# Designing an antibody Fv against immunity protein 10

A phenylalanine ends the target's chain, and side chains from both antibody domains gather around it. The target is immunity protein 10 of a Pseudomonadota polymorphic toxin system, possibly just one domain of it. Every structure and binding outcome here is computed, not measured.

Target: MMTYDLYGVECLNLVSAKAQIEALAGILFEERDSTYHGGVYYLYGDNSSEHFVLKNNIDPYDGEPVEQEFSDYPVLLYVNATGRSLELMEILKRKAGFSLLRHEVF

Starting Fv: VH: QVQLQQSGAELVRPGTSVKMSCKAAGYTSNAFYMGWIKQRPGHGLEWIGDILIKKRKTNYNEKFKVKATLTADTSSVTAYMQLSSLTSEDSAIYYCTRQFRKILPYWGQGTLVTVSA VL: DIVMTQSPSSLAMSVGQKVTLSCKSSQSLDDGDPAGEGLAWYQQKPGQSPKMLVYFASNRLSGVPDRFIGSGSGTDFTLTISSVQAEDLADYFCQQGLNGRFTFGAGTKLELK

In silico complex, binder last:
């Protein structure tokens, strides 16, 4: 059973959010650059296991929000294929003040 | 557990309109797209369009933009589809689906529409 | 629109045999998303709505038997049933959702002998 959580970040830019997540979740992001992710973004892990994507909420084609329903959040954190969703909610919601926007369990 | 409850079967005459509903239960968020799918025997599955329940923003498949009108009641988390100027080509099963990240994990039970003179 | 070409259109198999279904898209579904491509496989039994088996090309939904294996990338995708069971009698569809626009393969009807 795998969980896909989306968090919104409204008070931090991408670099500041990266540093906070690394400190709180004990991970190290790799910097990537992709037009599909709105330029520079951060990746932890890979698609075979738990992986985090931290990016700007920008569609590189037209400059509109990637997540239209959450246009008020300029920075997005995707927590993909995780088995520790509740632990991460505690860390990210309560301690970092990130907003949980979507929670899907497969 | 997400559950999509669709309105019952419709037997209607050509040239009329029909409106069907799809209510989402077991999930309290309204920040999602409800999609609509047409299925006829021999014609496979066709995506009609979707509606973002929270903002009532719609996207249509151009093939259905004149035929179908999508609306929603945000507080009851209910999507509606109206089909106009019905013909025999509109006889089909119509599914609602709660969309997620380029995939369609949740489907209603379907609403059968039969257009008969 | 992205055209999804599915083969075969129908197939009759004995219990225990390996089944391979093919789905090919008219353009690459790779959009750089680390979660995977927006390609899913569905099972539809007579009188029922479709049920998702595999999402993001290769991820099996919880509760789906291990014999259902999704693979592929880009334009070429497969669903393998490693050892067909009697309860696998159904129609099978692939679906793509690139750019929030959904299209489906024409389906494969799986019949058992």
């Amino acid at each position: 059973m795998m969980t896909y959580d989306l968090y919104g970040v409204e008070c931090l830019n991408l670099v500041s959010a990266k540093a906070q997540i690394e400190a709180l979740a004990g991970i190290l992001f790799e910097e990537r650059d992709s037009t599909y992710h709105g330029g520079v973004y951060y990746l932890y892990g890979d698609n075979s296991s738990e992986h985090f994507v931290l990016k700007n909420n920008i569609d590189p084609y037209d400059g509109e929000p990637v997540e239209q329903e959450f246009s008020d959040y300029p920075v997005l954190l995707y927590v993909n294929a995780t088995g520790r969703s509740l632990e991460l909610m505690e860390i990210l919601k309560r301690k970092a003040g990130f907003s949980l926007l979507r929670h899907e369990v497969f | 557990q997400v559950q999509l409850q669709q309105s019952g079967a419709e037997l209607v005459r050509p040239g009329t309109s029909v409106k069907m509903s799809c209510k989402a239960a077991g999930y309290t968020s309204n920040a999602f797209y409800m999609g609509w799918i047409k299925q006829r025997p021999g014609h496979g599955l066709e995506w009609i369009g979707d509606i973002l329940i929270k903002k009532r923003k719609t996207n249509y498949n151009e093939k259905f933009k004149v035929k179908a009108t999508l609306t929603a009641d945000t507080s009851s988390v209910t999507a509606y589809m109206q089909l106009s100027s019905l013909t025999s080509e509109d006889s089909a099963i119509y599914y609602c689906t709660r969309q997620f990240r380029k995939i369609l994990p949740y489907w209603g039970q379907g609403t059968l529409v039969t257009v008969s003179a | 629109d992205i055209v999804m070409t599915q083969s075969p259109s129908s197939l009759a198999m004995s219990v225990g045999q390996k089944v391979t279904l093919s789905c090919k898209s008219s353009q690459s579904l790779d959009d750089g998303d680390p979660a995977g491509e927006g390609l899913a496989w569905y099972q539809q039994k007579p009188g029922q709505s479709p049920k998702m088996l595999v999402y993001f090309a290769s991820n099996r939904l919880s509760g789906v038997p291990d014999r259902f294996i999704g693979s592929g990338s880009g334009t070429d995708f497969t669903l393998t049933i490693s050892s067909v069971q009697a309860e696998d009698l159904a129609d099978y569809f692939c679906q793509q959702g690139l750019n929030g626009r959904f299209t489906f393969g024409a389906g494969t009807k799986l019949e058992l002998k």

Numbering runs sequentially along each chain. Antibody residues carry VH or VL, and all others are the target's. Each mutant is made from, and compared with, the best design so far, called the parent.

## Around Phe106 and Glu104

Q: What happens with VH Arg98 to Val and VL Tyr55 to Trp?

A: The mutant ranks far worse, with no reliable placement on the target. Valine cannot keep the arginine's salt bridge to Glu104, and tryptophan may crowd Tyr4 and Phe106, where the tyrosine packs.

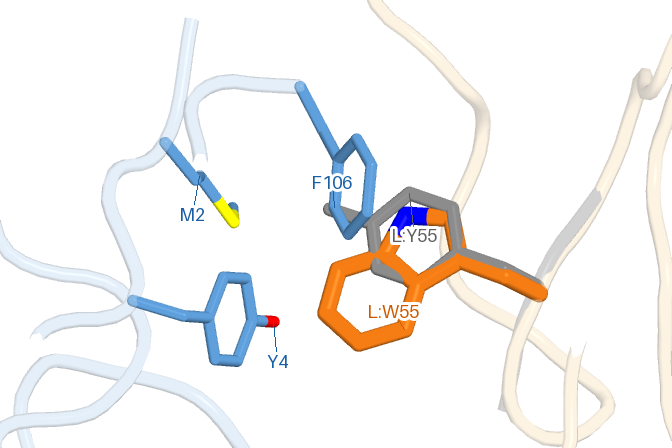
VL Tyr55 to Trp is laid onto the parent's pose near Tyr4 and Phe106, with the old side chain gray, the new orange and target residues blue. These views use one predicted model apiece and draw its polar contacts as dashes; only those that persist from model to model count as bonds in the text.

Q: What about VH Tyr33 to Asn, VH Arg98 to Met and VH Phe100 to Gly?

A: Predicted affinity falls steeply, and the binding mode becomes uncertain. VH Tyr33 only grazes Gln68 and Glu69, so likelier causes are removing the charge that pairs with Glu104 and the ring that covers Tyr4, Arg102, Glu104 and Phe106.

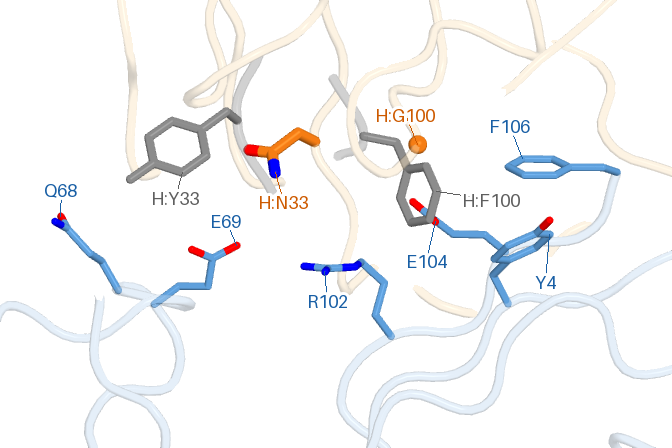
VH Phe100 to Gly and VH Tyr33 to Asn appear with Tyr4, Glu69, Arg102 and Phe106.

## The loop contacts and the central patch

Q: How do VH Lys55 to His and VL Gly32 to Ser fare?

A: They come out far behind in the prediction, without a trustworthy pose. The lysine hydrogen-bonds to Ser71, which the shorter histidine may not reach. The glycine bonds to His37 through its backbone, so serine need not break that link.

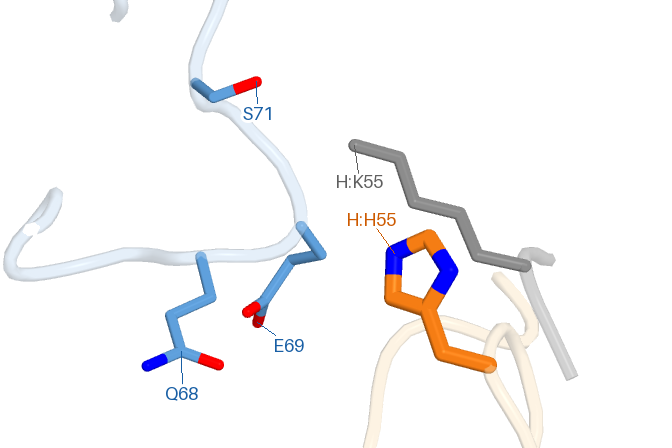
VH Lys55 to His is shown beside Gln68, Glu69 and Ser71.

Q: And VH Tyr33 to Leu with VH Pro105 to Ile?

A: This pair ranks far worse and cannot be placed confidently. The proline rests on Phe106 and restrains the CDR-H3 backbone. Isoleucine is hydrophobic too, but may not hold that shape.

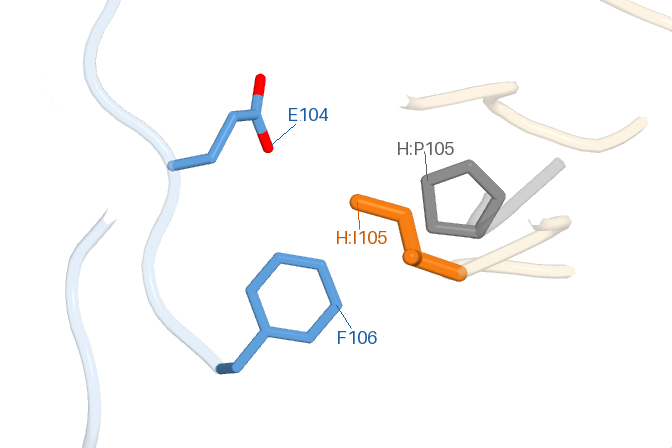
VH Pro105 to Ile is shown beside Glu104 and Phe106.

Q: What follows from VH Tyr106 to Arg, VL Tyr55 to His and VL Leu61 to Phe?

A: Predicted affinity falls sharply, leaving no dependable pose. In the parent, VH Tyr106 hydrogen-bonds to Glu104 and both VL residues pack against Phe106. Arginine could in principle pair with Glu104, but the combined changes probably disturb the fit.

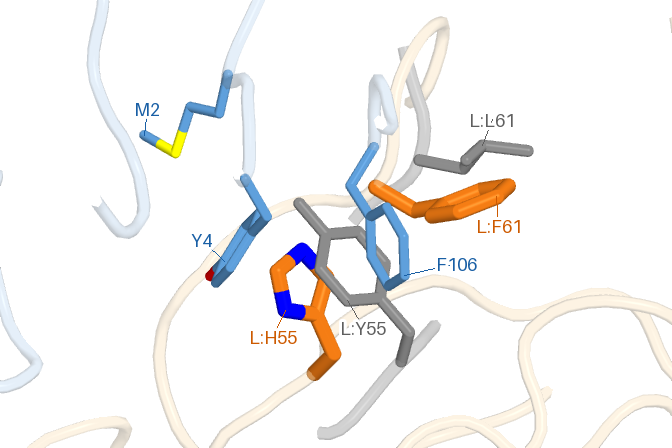
VL Tyr55 to His and VL Leu61 to Phe appear with Met2, Tyr4 and Phe106.

Q: Where do VH Tyr27 to Ala, VL Tyr55 to Arg and VL Ser62 to Ala lead?

A: The mutant ranks far worse, and its position is unresolved. VH Tyr27 has no steady target contact, though it may support its own loop, and VL Ser62 just brushes Met1 and Phe106. Putting a flexible, charged arginine against Tyr4 and Phe106 is a plausible cause.

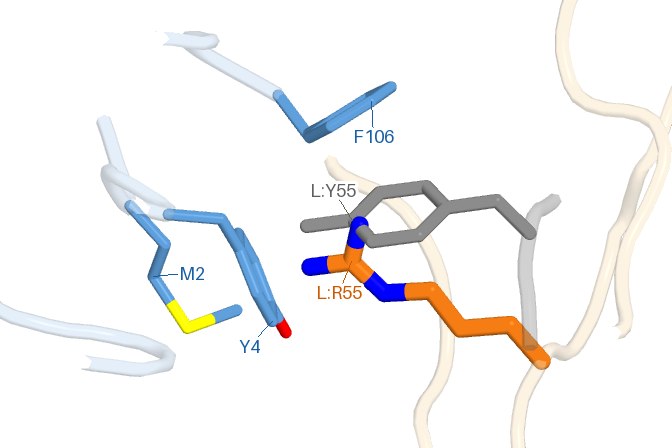
VL Tyr55 to Arg appears with Met2, Tyr4 and Phe106.

Q: What do VH Arg101 to Pro and VL Tyr55 to Phe do?

A: Predicted affinity rises, and both carry into a new parent. The arginine hydrogen-bonds to Asn80 but sits near the like-charged Arg102. Proline gives up that bond and packs on Arg102, probably relieving repulsion. Phenylalanine keeps the contacts with Tyr4 and Phe106, and VL Asn59 now meets Met2.

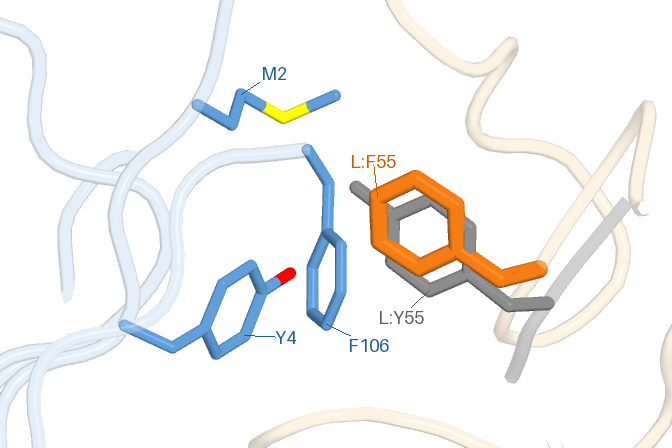
VL Tyr55 to Phe appears with Met2, Tyr4 and Phe106.

## The VL loops and their neighbours

Q: How does the parent respond to VL Gly32 to His and VL Asn59 to Arg?

A: The mutant comes out ahead in the prediction and becomes the parent. Histidine keeps the backbone bond to His37 and adds packing on Tyr36. The long arginine still lies against Met2 while hydrogen-bonding to Tyr4 and the Asn47 backbone. These gains seem to outweigh losing VL Asp31's packing on Tyr36 and VL Ala35's backbone bond to His51.

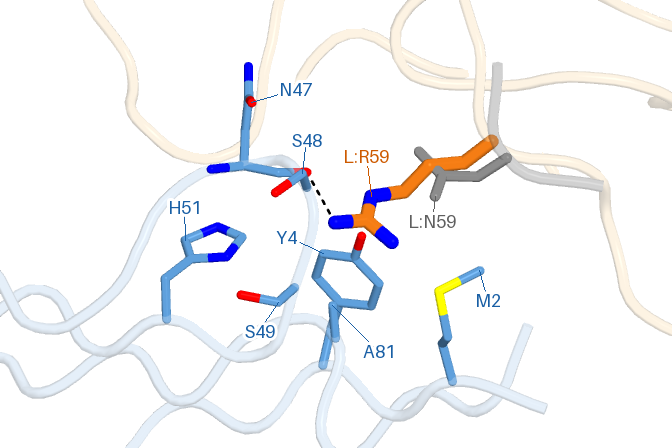
VL Asn59 to Arg appears with Met2, Tyr4, Asn47 and Ser49.

Q: What comes of VH Lys57 to Leu, VH Ile103 to Asp and VL Asp33 to His?

A: The mutant ranks far worse, with no convincing pose. The lysine and aspartate only skim Gln68 and His37, respectively. The isoleucine packs on Phe106, where a carboxylate would probably be costly to bury.

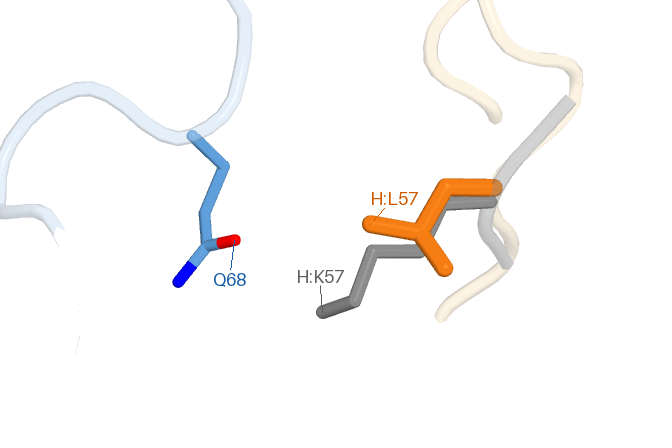
VH Lys57 to Leu is laid onto the parent's pose beside Gln68.

Q: What about VL Pro34 to Leu and VL Leu61 to Tyr?

A: Predicted affinity falls. Leucine keeps the proline's packing on Leu43 and Val53 and adds a backbone hydrogen bond to His51, while tyrosine still meets Phe106. The contacts do not explain the drop.

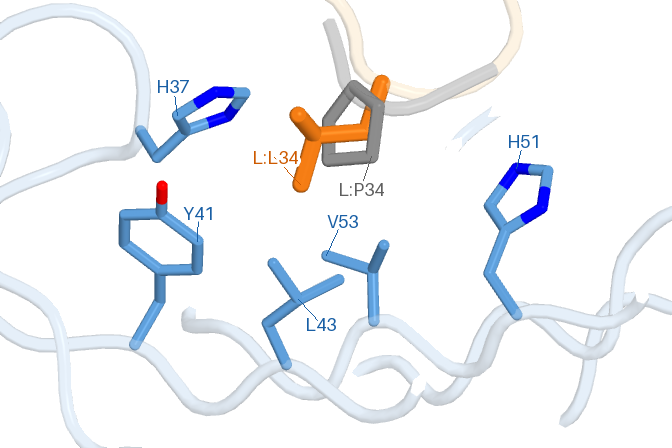
VL Pro34 to Leu appears with Leu43, His51 and Val53.

Q: How do VH Phe100 to Met, VH Tyr106 to Trp and VL Arg60 to Tyr compare?

A: They come out far behind in the prediction. Methionine misses the ring's contact with Arg102, and tryptophan stays on Phe106 but loses the hydrogen bond to Glu104. VL position 60 hardly touches Met2 either way. VL Met52 reaches Phe106, but VH Ile103 leaves it, and VH Ala31 and VH Lys55 lose contacts at Glu69 and Gln68, suggesting a wider loosening.

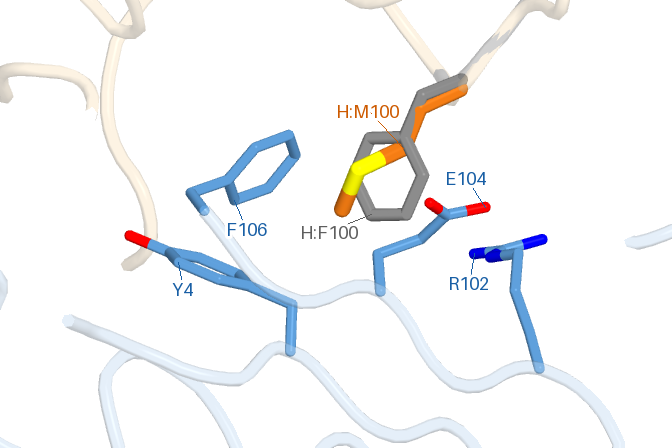
VH Phe100 to Met appears with Tyr4, Arg102, Glu104 and Phe106.

Q: And VH Ala31 to Val, VL Asp31 to Trp and VL Leu61 to Ile?

A: This mutant ranks worse. Valine still packs on Glu69 and Phe70, isoleucine stays on Phe106, and tryptophan makes fuller contact with Tyr36. However, VH Lys55 loses its bond to the Gln68 backbone, perhaps because valine nudges that loop.

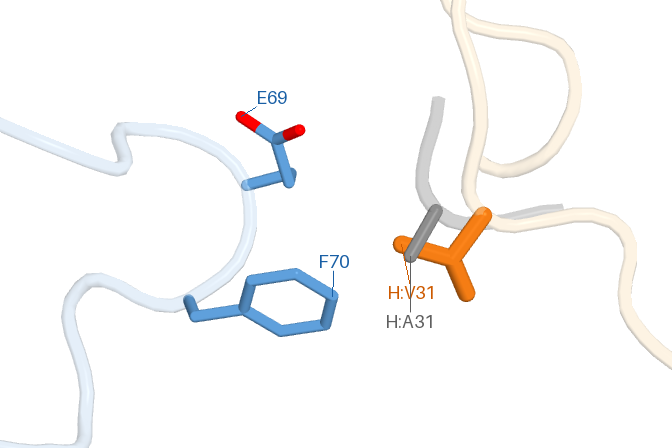
VH Ala31 to Val is shown beside Glu69 and Phe70.

Q: What happens with VL His32 to Gly and VL Phe55 to Tyr?

A: Predicted affinity falls a long way, and the pose becomes unreliable. Both restore starting residues. Glycine cannot supply the histidine's packing on Tyr36, which seems a larger change than adding a hydroxyl near Tyr4 and Phe106.

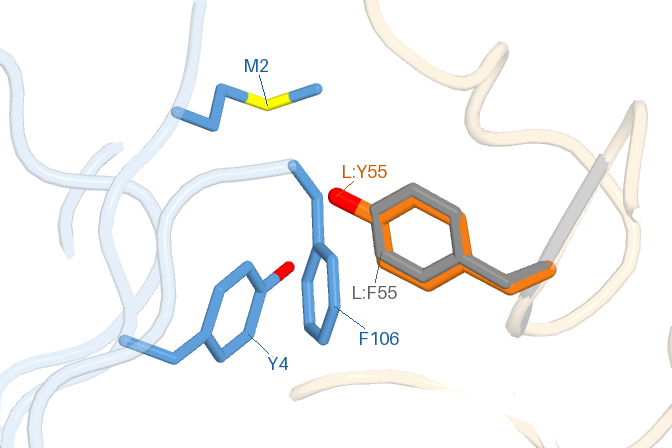
VL Phe55 to Tyr is laid onto the parent's pose near Tyr4 and Phe106.

Q: What do VL Pro34 to Leu, VL Ala35 to Phe and VL Phe55 to Tyr do together?

A: The mutant ranks far better, and all three enter the new parent. Where alanine barely reaches the target, phenylalanine packs on Tyr4, Tyr78 and Asn80. Leucine trades Leu43 for Tyr78, keeps Val53, and bonds to His51 and Asn80 through its backbone, which has the NH that proline lacks. VL Asp33 gains a salt bridge to Arg32, plus a hydrogen bond and packing with Tyr41. VL Tyr55 keeps Tyr4 and Phe106.

The leucine and tyrosine each appear earlier in mutants that rank worse, so the new ring may be what reseats CDR-L1, though no mutant isolates it.

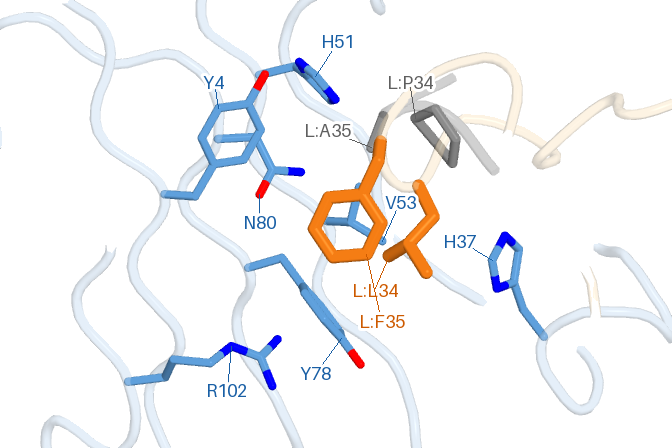
VL Pro34 to Leu and VL Ala35 to Phe appear with Tyr4, His51, Val53, Tyr78 and Asn80.

## The flanks and CDR-H3

Q: How do VH Ala31 to Trp, VH Leu52 to Tyr and VH Lys57 to Thr fare?

A: They come out far behind in the prediction. Tryptophan keeps Phe70 but swaps Glu69 for Leu101, and the new tyrosine stays on Glu69. Threonine leaves Gln68 to hydrogen-bond with Glu69, as VH Tyr33 now also does. Yet VH Lys54 and VH Lys55 lose their bonds to Ser71 and the Gln68 and Glu69 backbone, so the added bulk may displace this loop.

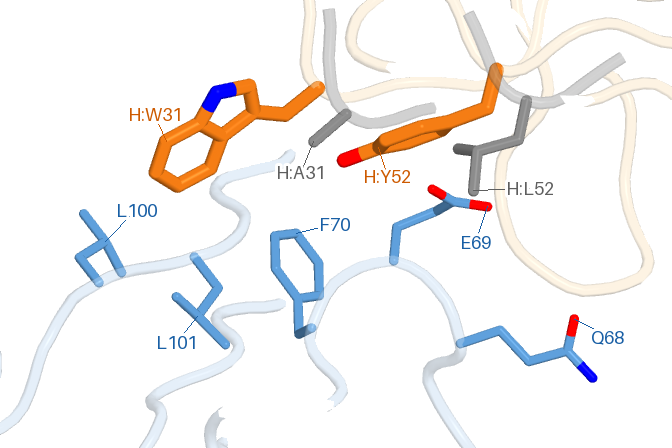
VH Ala31 to Trp and VH Leu52 to Tyr appear with Gln68, Glu69, Phe70 and Leu101.

Q: What follows from VL His32 to Asp, VL Leu34 to Phe and VL Leu61 to Ala?

A: Predicted affinity falls sharply. Aspartate adds a hydrogen bond to His37, but phenylalanine shifts from Tyr78 toward His37 and Tyr41, perhaps explaining why VL Asp33 loses its bonds to Arg32 and Tyr41. Alanine scarcely reaches Phe106, although VH Tyr106 and VL Met52 now pack there. VH Pro101 also leaves Arg102.

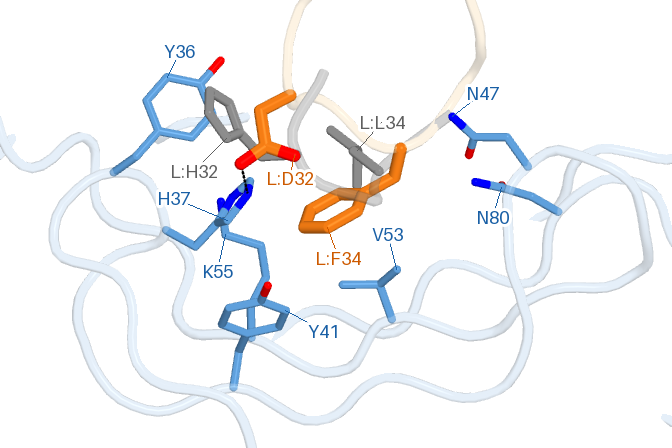
VL Leu34 to Phe and VL His32 to Asp appear with Tyr36, His37, Tyr41 and Val53.

Q: What about VH Arg98 to Gln and VH Phe100 to Ile?

A: The mutant ranks far worse and has no credible pose. Neutral glutamine cannot form the salt bridge to Glu104, and branched isoleucine probably covers less of the surface from Tyr4 to Arg102 than a flat ring does.

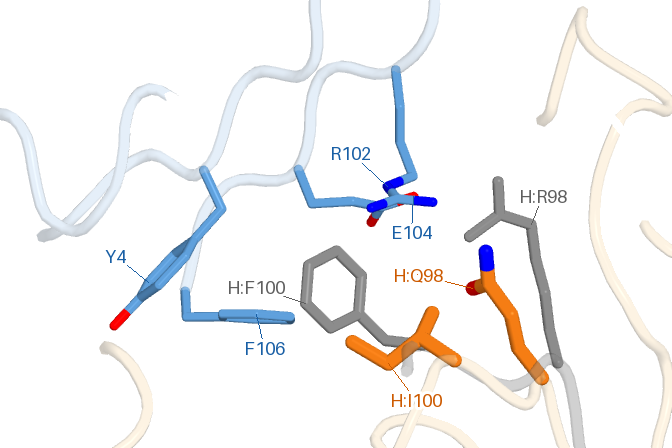
VH Phe100 to Ile and VH Arg98 to Gln are laid onto the parent's pose near Tyr4, Arg102, Glu104 and Phe106.

## The whole interface

The best design ranks far better than the start and has a confidently predicted interface. It carries VH Arg101 to Pro, VL Gly32 to His, VL Pro34 to Leu, VL Ala35 to Phe and VL Asn59 to Arg, with VL Tyr55 restored.

Final Fv: VH: QVQLQQSGAELVRPGTSVKMSCKAAGYTSNAFYMGWIKQRPGHGLEWIGDILIKKRKTNYNEKFKVKATLTADTSSVTAYMQLSSLTSEDSAIYYCTRQFPKILPYWGQGTLVTVSA VL: DIVMTQSPSSLAMSVGQKVTLSCKSSQSLDDHDLFGEGLAWYQQKPGQSPKMLVYFASRRLSGVPDRFIGSGSGTDFTLTISSVQAEDLADYFCQQGLNGRFTFGAGTKLELK

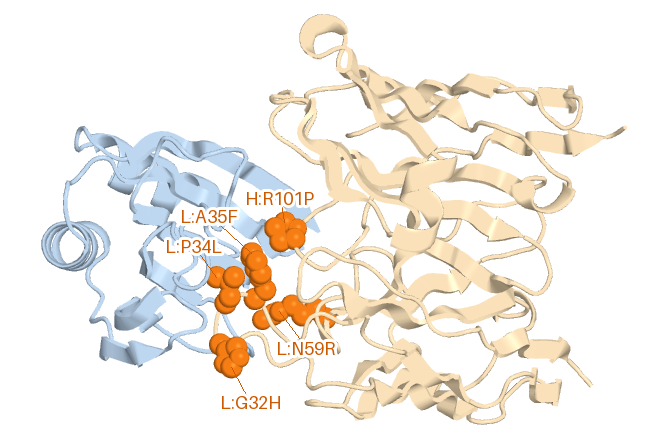
The final complex shows the target in pale blue, the Fv in pale orange and side chains that differ from the start as orange spheres.

Because every mutant combines mutations, individual preferences are inferences. Around Tyr4 and Phe106, the predictions favor a hydrophobic cluster: VH Phe100, VH Ile103, VH Pro105, VL Leu61, and tyrosine or phenylalanine at VL 55. For Glu104 they favor the charge of VH Arg98 and the hydroxyl of VH Tyr106, and beside Arg102 a neutral proline at VH 101.

In CDR-L1, they favor histidine at 32 against Tyr36, aspartate at 33 facing Arg32, and leucine at 34 with phenylalanine at 35 over Val53, Tyr78 and Asn80. VL Arg59 adds hydrogen bonds to Tyr4 and the Asn47 and Ser49 backbone, while VH Lys54 and VH Lys55 hold the Gln68 to Ser71 loop.

The predictions disfavor charged replacements at VH 103 or VL 55, removing Glu104's partners, and extra bulk at VH 31. New contacts tend not to pay when established hydrogen bonds and salt bridges are lost across the same loop.